Student: What surface does this antibody Fv cover on its target, a bacterial Immunity protein 35 domain-containing protein?

Target: MTDLLTLAFEWRKSNGYIDKGGVIVLLDYEIQGWVDLLRNPEHWEPGCIAITEDGTLYKAIGGNSYDGADRWQILEKI

Starting design: VH: EVQLVESGGGLVQPGGSLRLSCAASGFTVSDNYIHWVRQAPGKGLEWVASILPSDGDISYADSVKGRFTISADTSKNTAYLQMNSLRAEDTAVYYCARALDIEGEVYVWFGPIGYWGQGTLVTVSS VL: DIQMTQSPSSLSASVGDRVTITCRASQSILSALAWYQQKPGKAPKLLIYSASTLQSGVPSRFSGSRSGTDFTLTISSLQPEDFATYYCQQSRSGITFGQGTKVEIK

Predicted structure:
């Protein structure tokens, strides 16, 4: 969790996304991208983590790697 | 209006060289991924090379590495493909293309191609 | 390298038919999949990006879907202007196109 927050912040810093809101999406500790708001869980593999700029974490859960995830579940609010 | 206009195609012998140009208007090449994609007669699409001029981010397909060089001149708003050591299998229509900017989304990989030029034909034949 | 296996390579259909074209990626590409339409002598035209998002100005009879590494383009009711060649394209790691599907009038 802490390592994921650090990865997301460093990506925002390096790419000019500080104060841009949205979420950073990661899979297996690898940055996948940034999206302006959380949506379309079926576009992501189950297990993806989305992190808001305020440090709230969501996990893509349900479904399978073949169909994508069913929903984003909140994990932690910071 | 976004436009891409390729030029510089023609007939060249095997082993020869040719330089393609992609003149852009309606946007600035320095901040956009520019792609070259080719299509052999009667065949499918094949990605050749990409550049993001502001970052110097350049990529090539394995089939052209070491022979082709992509570049950009931002003062002329133009991208180039220098093709050396040409082979018969390089015969194709060459398209210049620009990535689509997806509002509200940024990925660590390339995006879709949103804009295409009309293409320029390169024929490599003895 | 990520290979895109597109099928069928060609098909014949009538106006009004439902047409389905598939692409399979050799490894996970998430949703980094686009579909293009190309008519003879013309540059490709973007139809769908991010696997299922319809590009502006594209008719709603076109749709895209994903199941794992299998991607589908569907034309719900084929129109005369839809006879063309269709390509999928991944952009997760480099850029790779499928070999194309030619849709012909029956």
């Amino acid at each position: 969790m802490t390592d994921l927050l650090t990865l997301a912040f460093e990506w925002r810093k390096s790419n000019g996304y500080i104060d841009k809101g949205g979420v950073i999406v990661l899979l297996d500790y690898e940055i996948q991208g940034w999206v302006d708001l959380l949506r379309n869980p079926e576009h992501w593999e189950p297990g993806c983590i989305a992190i808001t700029e305020d440090g709230t974490l969501y996990k893509a859960i349900g479904g399978n790697s073949y169909d994508g995830a069913d929903r984003w579940q909140i994990l932690e609010k910071i | 209006e976004v436009q891409l206009v390729e030029s510089g195609g023609g007939l060249v012998q095997p082993g020869g060289s040719l330089r393609l140009s992609c003149a852009a208007s309606g946007f600035t090449v320095s901040d956009n991924y520019i792609h070259w994609v080719r299509q052999a007669p009667g065949k499918g699409l094949e990605w050749v090379a990409s550049i993001l001029p502001s970052d110097g981010d350049i990529s090539y397909a394995d089939s052209v590495k070491g022979r082709f060089t992509i570049s950009a001149d931002t003062s002329k708003n133009t991208a180039y493909l220098q093709m050396n050591s040409l082979r018969a299998e390089d015969t194709a229509v060459y398209y210049c293309a620009r990535a689509l900017d997806i509002e509200g989304e940024v990925y660590v990989w390339f995006g879709p191609i949103g804009y295409w030029g009309q293409g320029t034909l390169v024929t490599v034949s003895s | 390298d990520i290979q895109m296996t597109q099928s069928p390579s060609s098909l014949s259909a009538s106006v009004g038919d439902r047409v389905t074209i598939t692409c399979r990626a050799s490894q996970s590409i998430l949703s980094a999949l686009a579909w293009y339409q190309q008519k003879p002598g013309k540059a490709p035209k973007l139809l769908i990006y991010s696997a299922s998002t319809l590009q502006s100005g594209v008719p709603s009879r076109f749709s895209g879907s994903r199941s794992g590494t299998d991607f589908t383009l569907t034309i719900s009711s084929l129109q005369p202007e839809d006879f063309a060649t269709y390509y999928c394209q991944q952009s997760r790691s480099g850029i790779t196109f499928g070999q194309g599907t030619k849709v012909e009038i029956k």

Tutor: The CDR-H3 loop lies along the target's I31 to V35 strand, reaching W11, Y17, D36, R39 and W44, while VL meets Q32, H43, W44 and Y66. Binder residues are marked VH or VL and numbered sequentially along each chain; unmarked residues are the target's. All structures and binding effects here are predicted, not measured.

Student: How does VH G104K/W109N affect binding?

Tutor: Predicted binding suffers. In CDR-H3, VH G104 makes a backbone hydrogen bond with D36, and VH W109 rests against Q32 and W44. The mutant cannot be placed reliably, so the cause is uncertain.

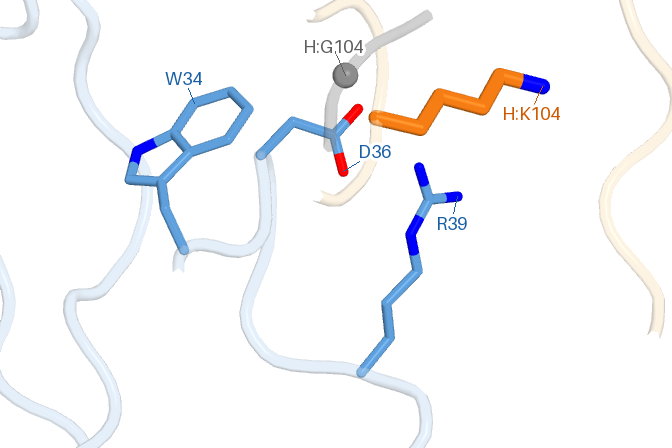
VH G104K near W34, D36 and R39, with the old side chain gray, the new one orange and target residues blue. Only one of the repeated predictions is pictured each time, with dashes for its possible hydrogen bonds; the discussion ignores those that don't recur across predictions.

Student: Suppose we introduce VL S31Y/S50L. What happens?

Tutor: Binding would probably weaken. VL S31 in CDR-L1 sits against H43, which VL S50 in CDR-L2 only grazes. Larger side chains may crowd it, though no dependable structure emerges.

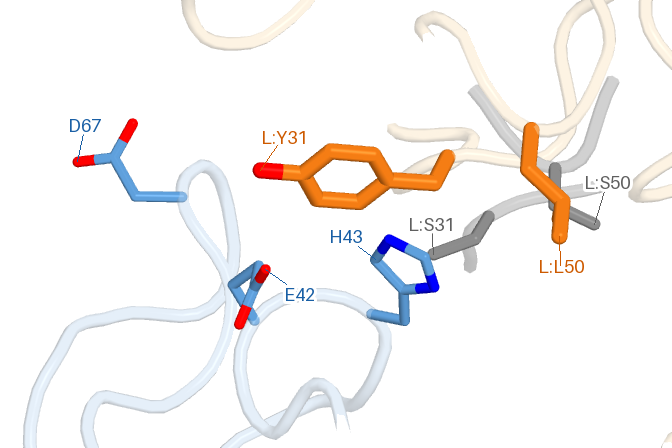
VL S31Y/S50L near E42, H43 and D67.

Student: Does binding rise after VH L52I and VL S31A?

Tutor: Yes, it is predicted to rise, and both carry forward. VH 52 in CDR-H2 has no stable contact either way. VL A31 still meets H43, and framework VL G68 gains a backbone hydrogen bond to D67. A small methyl may suit H43, but neither substitution is isolated.

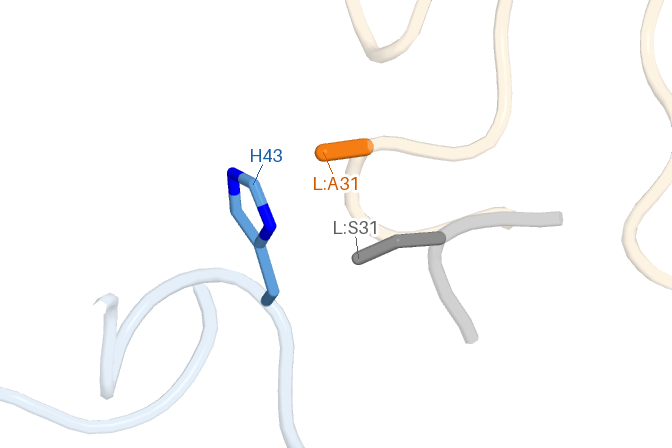
VL S31A beside H43.

Student: Is VH E103D/E105A stronger than the best design so far?

Tutor: No, it is predicted to be weaker. VH 103 only brushes R39 either way. VH E105 lies against V35 and forms a salt bridge with R39; alanine has neither the charge nor the reach, which plausibly explains the loss.

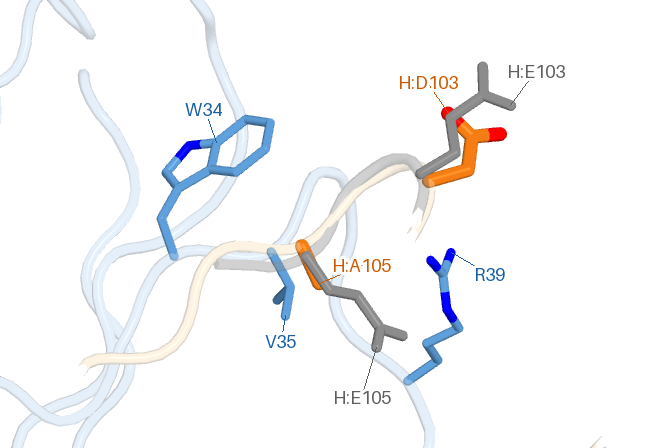
VH E103D/E105A near W34, V35 and R39.

Student: Should I prioritize VH W109L with VL S28Q?

Tutor: No, predicted binding falls sharply. The substitutions replace the ring against Q32 and W44, and a CDR-L1 serine that touches Y66 and hydrogen bonds to the S65 backbone. The mutant's placement is unresolved, so either could matter.

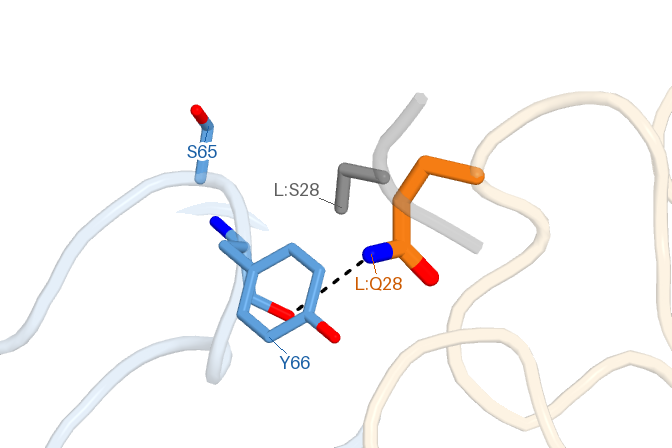
VL S28Q near S65 and Y66.

Student: What is the effect of VH F110G/G111N?

Tutor: Modelled binding improves, and both are kept. Neither CDR-H3 position holds a steady contact, before or after. However, VH E105 gains hydrogen bonds to N40 and H43, and VH Y107 gains one to H43, suggesting that the loop settles differently.

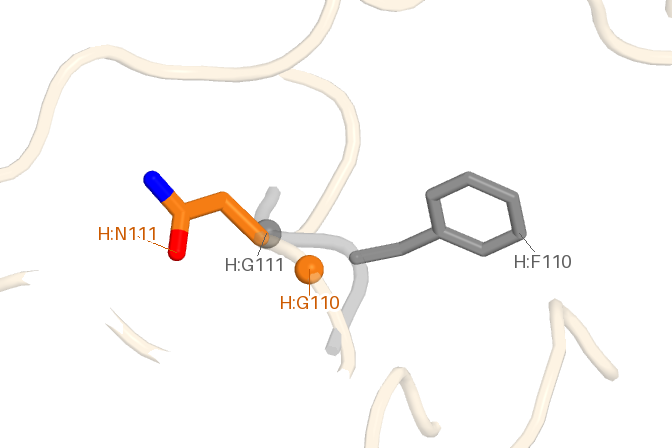
VH F110G/G111N, with no target residue close enough to draw.

Student: And if we introduce VH Y107N with VL S28D?

Tutor: Binding would probably weaken greatly. VH Y107 bonds to H43 and lies against W44, while VL S28 holds S65 and Y66. Losing the ring could be costly, but there is no trustworthy structure to check.

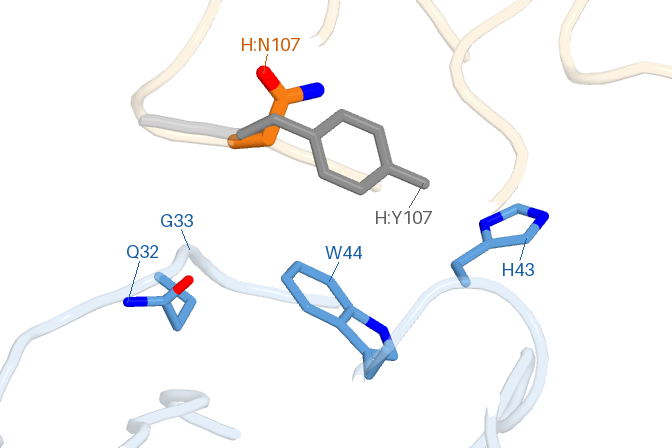
VH Y107N near Q32, G33, H43 and W44.

Student: Does binding rise with VH Y107F and VL R92I?

Tutor: No, it falls steeply in the prediction. VH F107 keeps W44 but lacks the hydroxyl that bonds to H43, and VL 92 in CDR-L3 loses its faint touch on Q32. VH E105 gains packing on N40. These small shifts hardly explain so large a drop.

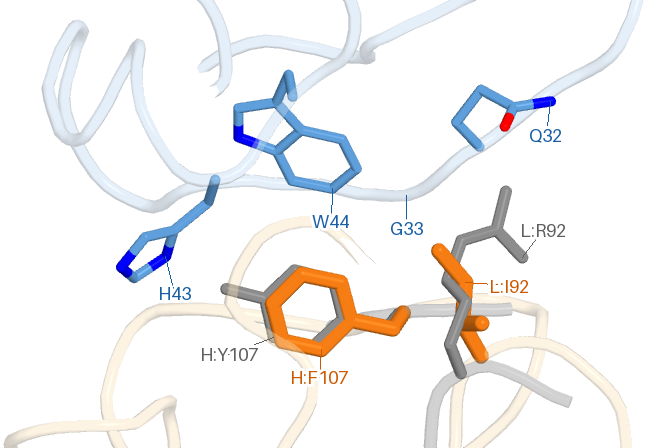
VH Y107F and VL R92I near Q32, G33, H43 and W44.

Student: Is VH A99D/Y107F stronger than the best design so far?

Tutor: Yes, it is predicted to be much stronger, and both carry forward. VH F107 now rests against H43 as well as W44, although VH W109 loses Q32. VH 99 has no lasting contact as either residue, so aspartate may act by shaping CDR-H3. Since VH Y107F also appears in the previous mutant, its accompanying substitution evidently matters.

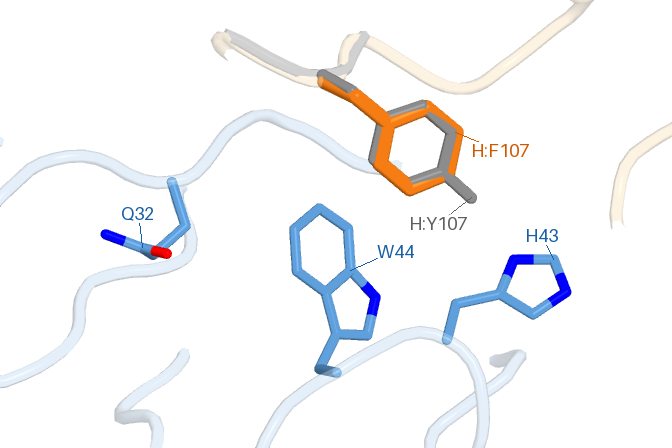
VH Y107F near Q32, H43 and W44.

Student: Should I prioritize VH F107Y with VL S50G?

Tutor: No, expected binding drops sharply. VH Y107 trades packing on H43 for a hydrogen bond, while VL 50 still only skims H43. VH E105 regains its R39 salt bridge but loses V35 and H43, and VH E103 loses a backbone bond to R39. The hydroxyl may displace the loop.

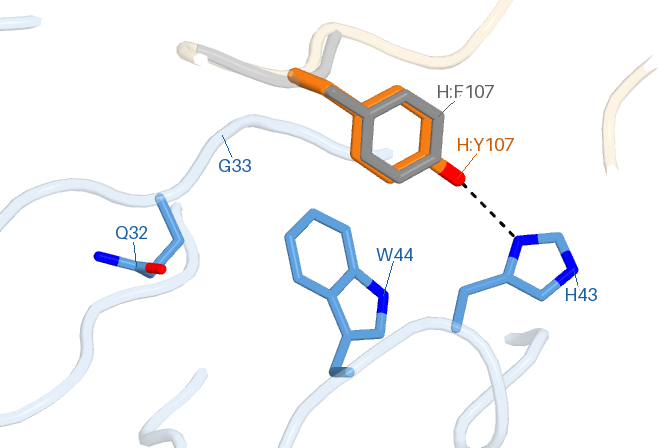
VH F107Y near Q32, G33, H43 and W44.

Student: How do VH E105R and VL L30Y affect binding?

Tutor: Predicted binding suffers badly. VH E105 touches V35 and bonds to N40 and H43; VL L30 in CDR-L1 leans on W44. Arginine near R39 could be repelled and tyrosine could be too bulky, but the mutant has no reliable placement.

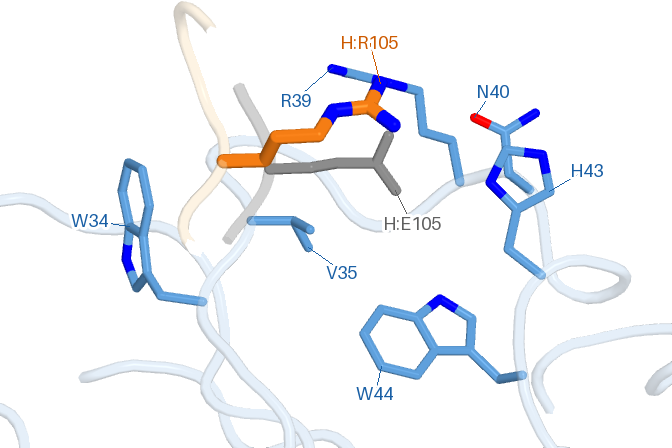
VH E105R near V35, R39, N40 and H43.

Student: Suppose we make VH D99G/E105A?

Tutor: Binding would likely be much weaker. VH A105 cannot bond to N40 or H43 and only grazes W34 and V35. VH E103 loses R39, and VH F107 loses H43. VH G99 makes no steady contact but might loosen the loop.

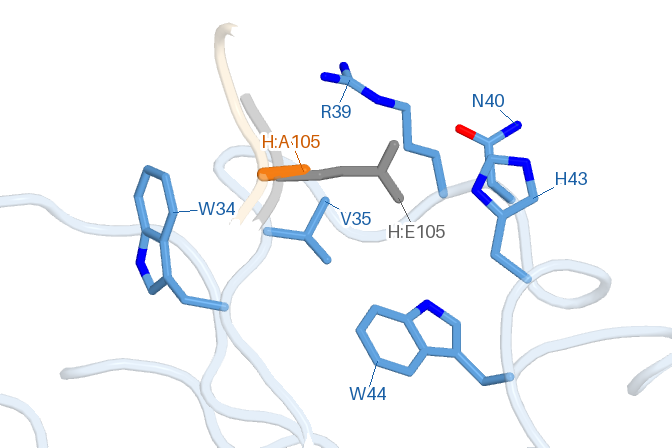
VH E105A near W34, V35, N40 and H43.

Student: Does binding rise after VH G104Y and VL A31D?

Tutor: No, computed binding falls a long way. VH Y104 keeps the backbone bond to D36 and adds packing there. VL D31 keeps touching H43 and bonds to it, but brings negative charge close to E42, which probably repels it. VH E105 also loses both hydrogen bonds, and VH E103 loses R39.

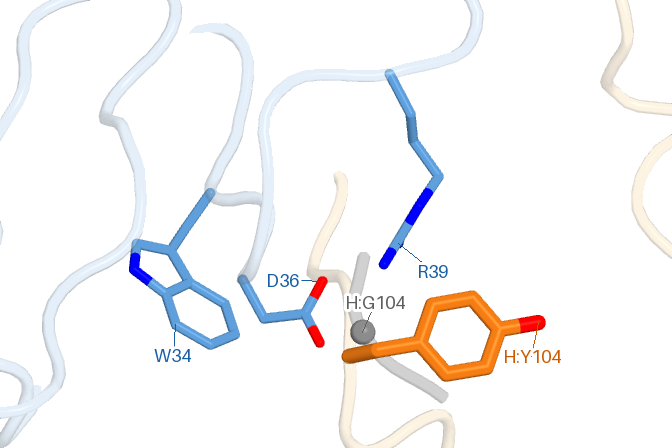
VH G104Y near W34, D36 and R39.

Student: Is VH E105N with VL L30S a stronger binder?

Tutor: No, it is predicted to be far weaker. Asparagine may be too short for N40 and H43, and serine offers W44 little nonpolar surface. Without a credible structure, both remain conjecture.

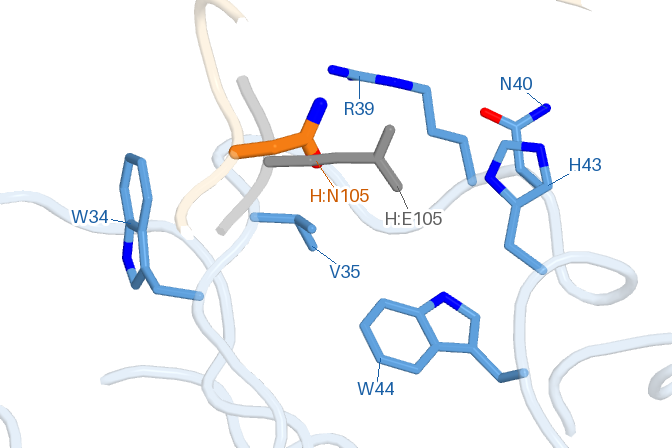
VH E105N near V35, N40 and H43.

Student: Should I prioritize VH F107Q with VL L30M?

Tutor: No, predicted binding falls heavily. VL M30 extends from W44 to H43 and E45, but VH Q107 leaves H43 and W44, merely brushing Q32 and G33. VH E105 loses V35 and N40, and VH E103 loses R39. Methionine's added contacts apparently cannot replace the ring.

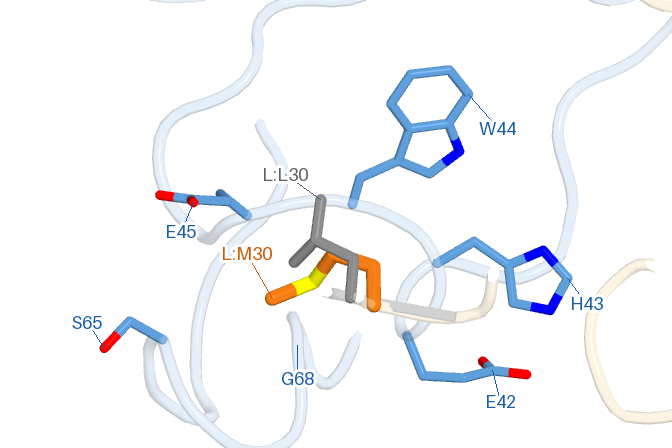
VL L30M near H43, W44 and E45.

Student: What is the effect of VH E105Q/W109N?

Tutor: Modelled binding suffers greatly. VH Q105 keeps V35 but loses the N40 and H43 bonds, hinting that charge matters as well as length. VH N109 gives up W44. VL L30 gains H43, but VH F107 loses it, and VH E103 loses R39.

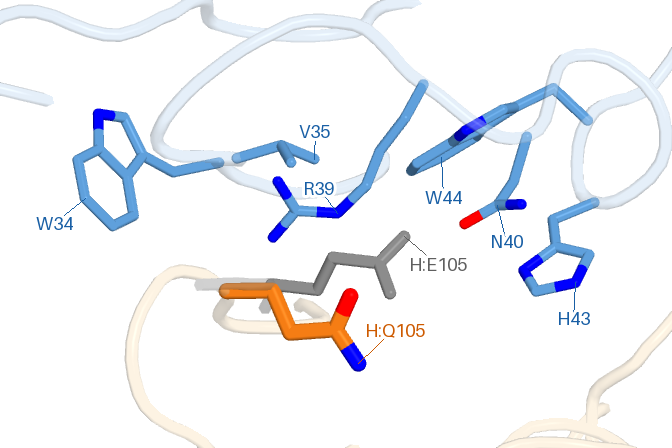
VH E105Q near V35, N40 and H43.

Student: Which design is best overall?

Tutor: The one combining VH L52I/A99D/Y107F/F110G/G111N with VL S31A. Its interface is modelled with confidence, and its predicted binding is far better than at the start.

Final design: VH: EVQLVESGGGLVQPGGSLRLSCAASGFTVSDNYIHWVRQAPGKGLEWVASIIPSDGDISYADSVKGRFTISADTSKNTAYLQMNSLRAEDTAVYYCARDLDIEGEVFVWGNPIGYWGQGTLVTVSS VL: DIQMTQSPSSLSASVGDRVTITCRASQSILAALAWYQQKPGKAPKLLIYSASTLQSGVPSRFSGSRSGTDFTLTISSLQPEDFATYYCQQSRSGITFGQGTKVEIK

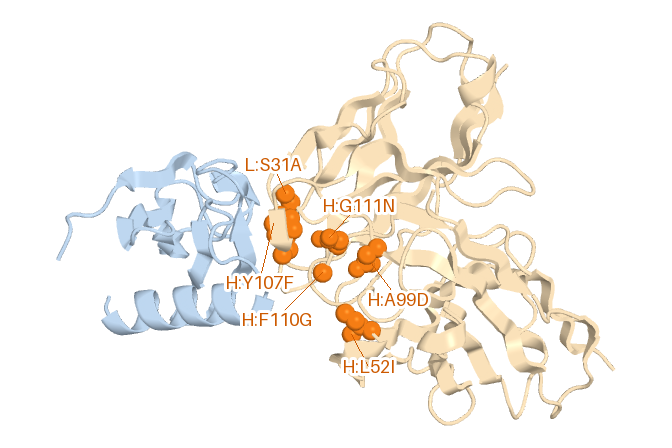
The final complex, with the target pale blue, the binder pale orange and side chains that differ from the start as orange spheres.

Student: So what does this target want from a binder?

Tutor: The predictions favor a CDR-H3 whose backbone pairs with D36, W34 and Q32 through VH G104, V106 and V108. The valines also supply nonpolar packing, VH V106 against W11, Y17 and W34, and VH V108 against I31 and Q32. VH 105 suits glutamate, reaching N40 and H43. W44 gathers hydrophobic partners: VH W109, VL L30 and a ring at VH 107, preferably phenylalanine when VH D99 is present. Small residues suit VL 31, beside H43, and VL 28, beside S65 and Y66.

Because the substitutions come in pairs, individual credit stays tentative. Still, the predictions argue against replacing VH E105, removing the rings at VH 107 or 109, and putting bulk or negative charge at VL 31.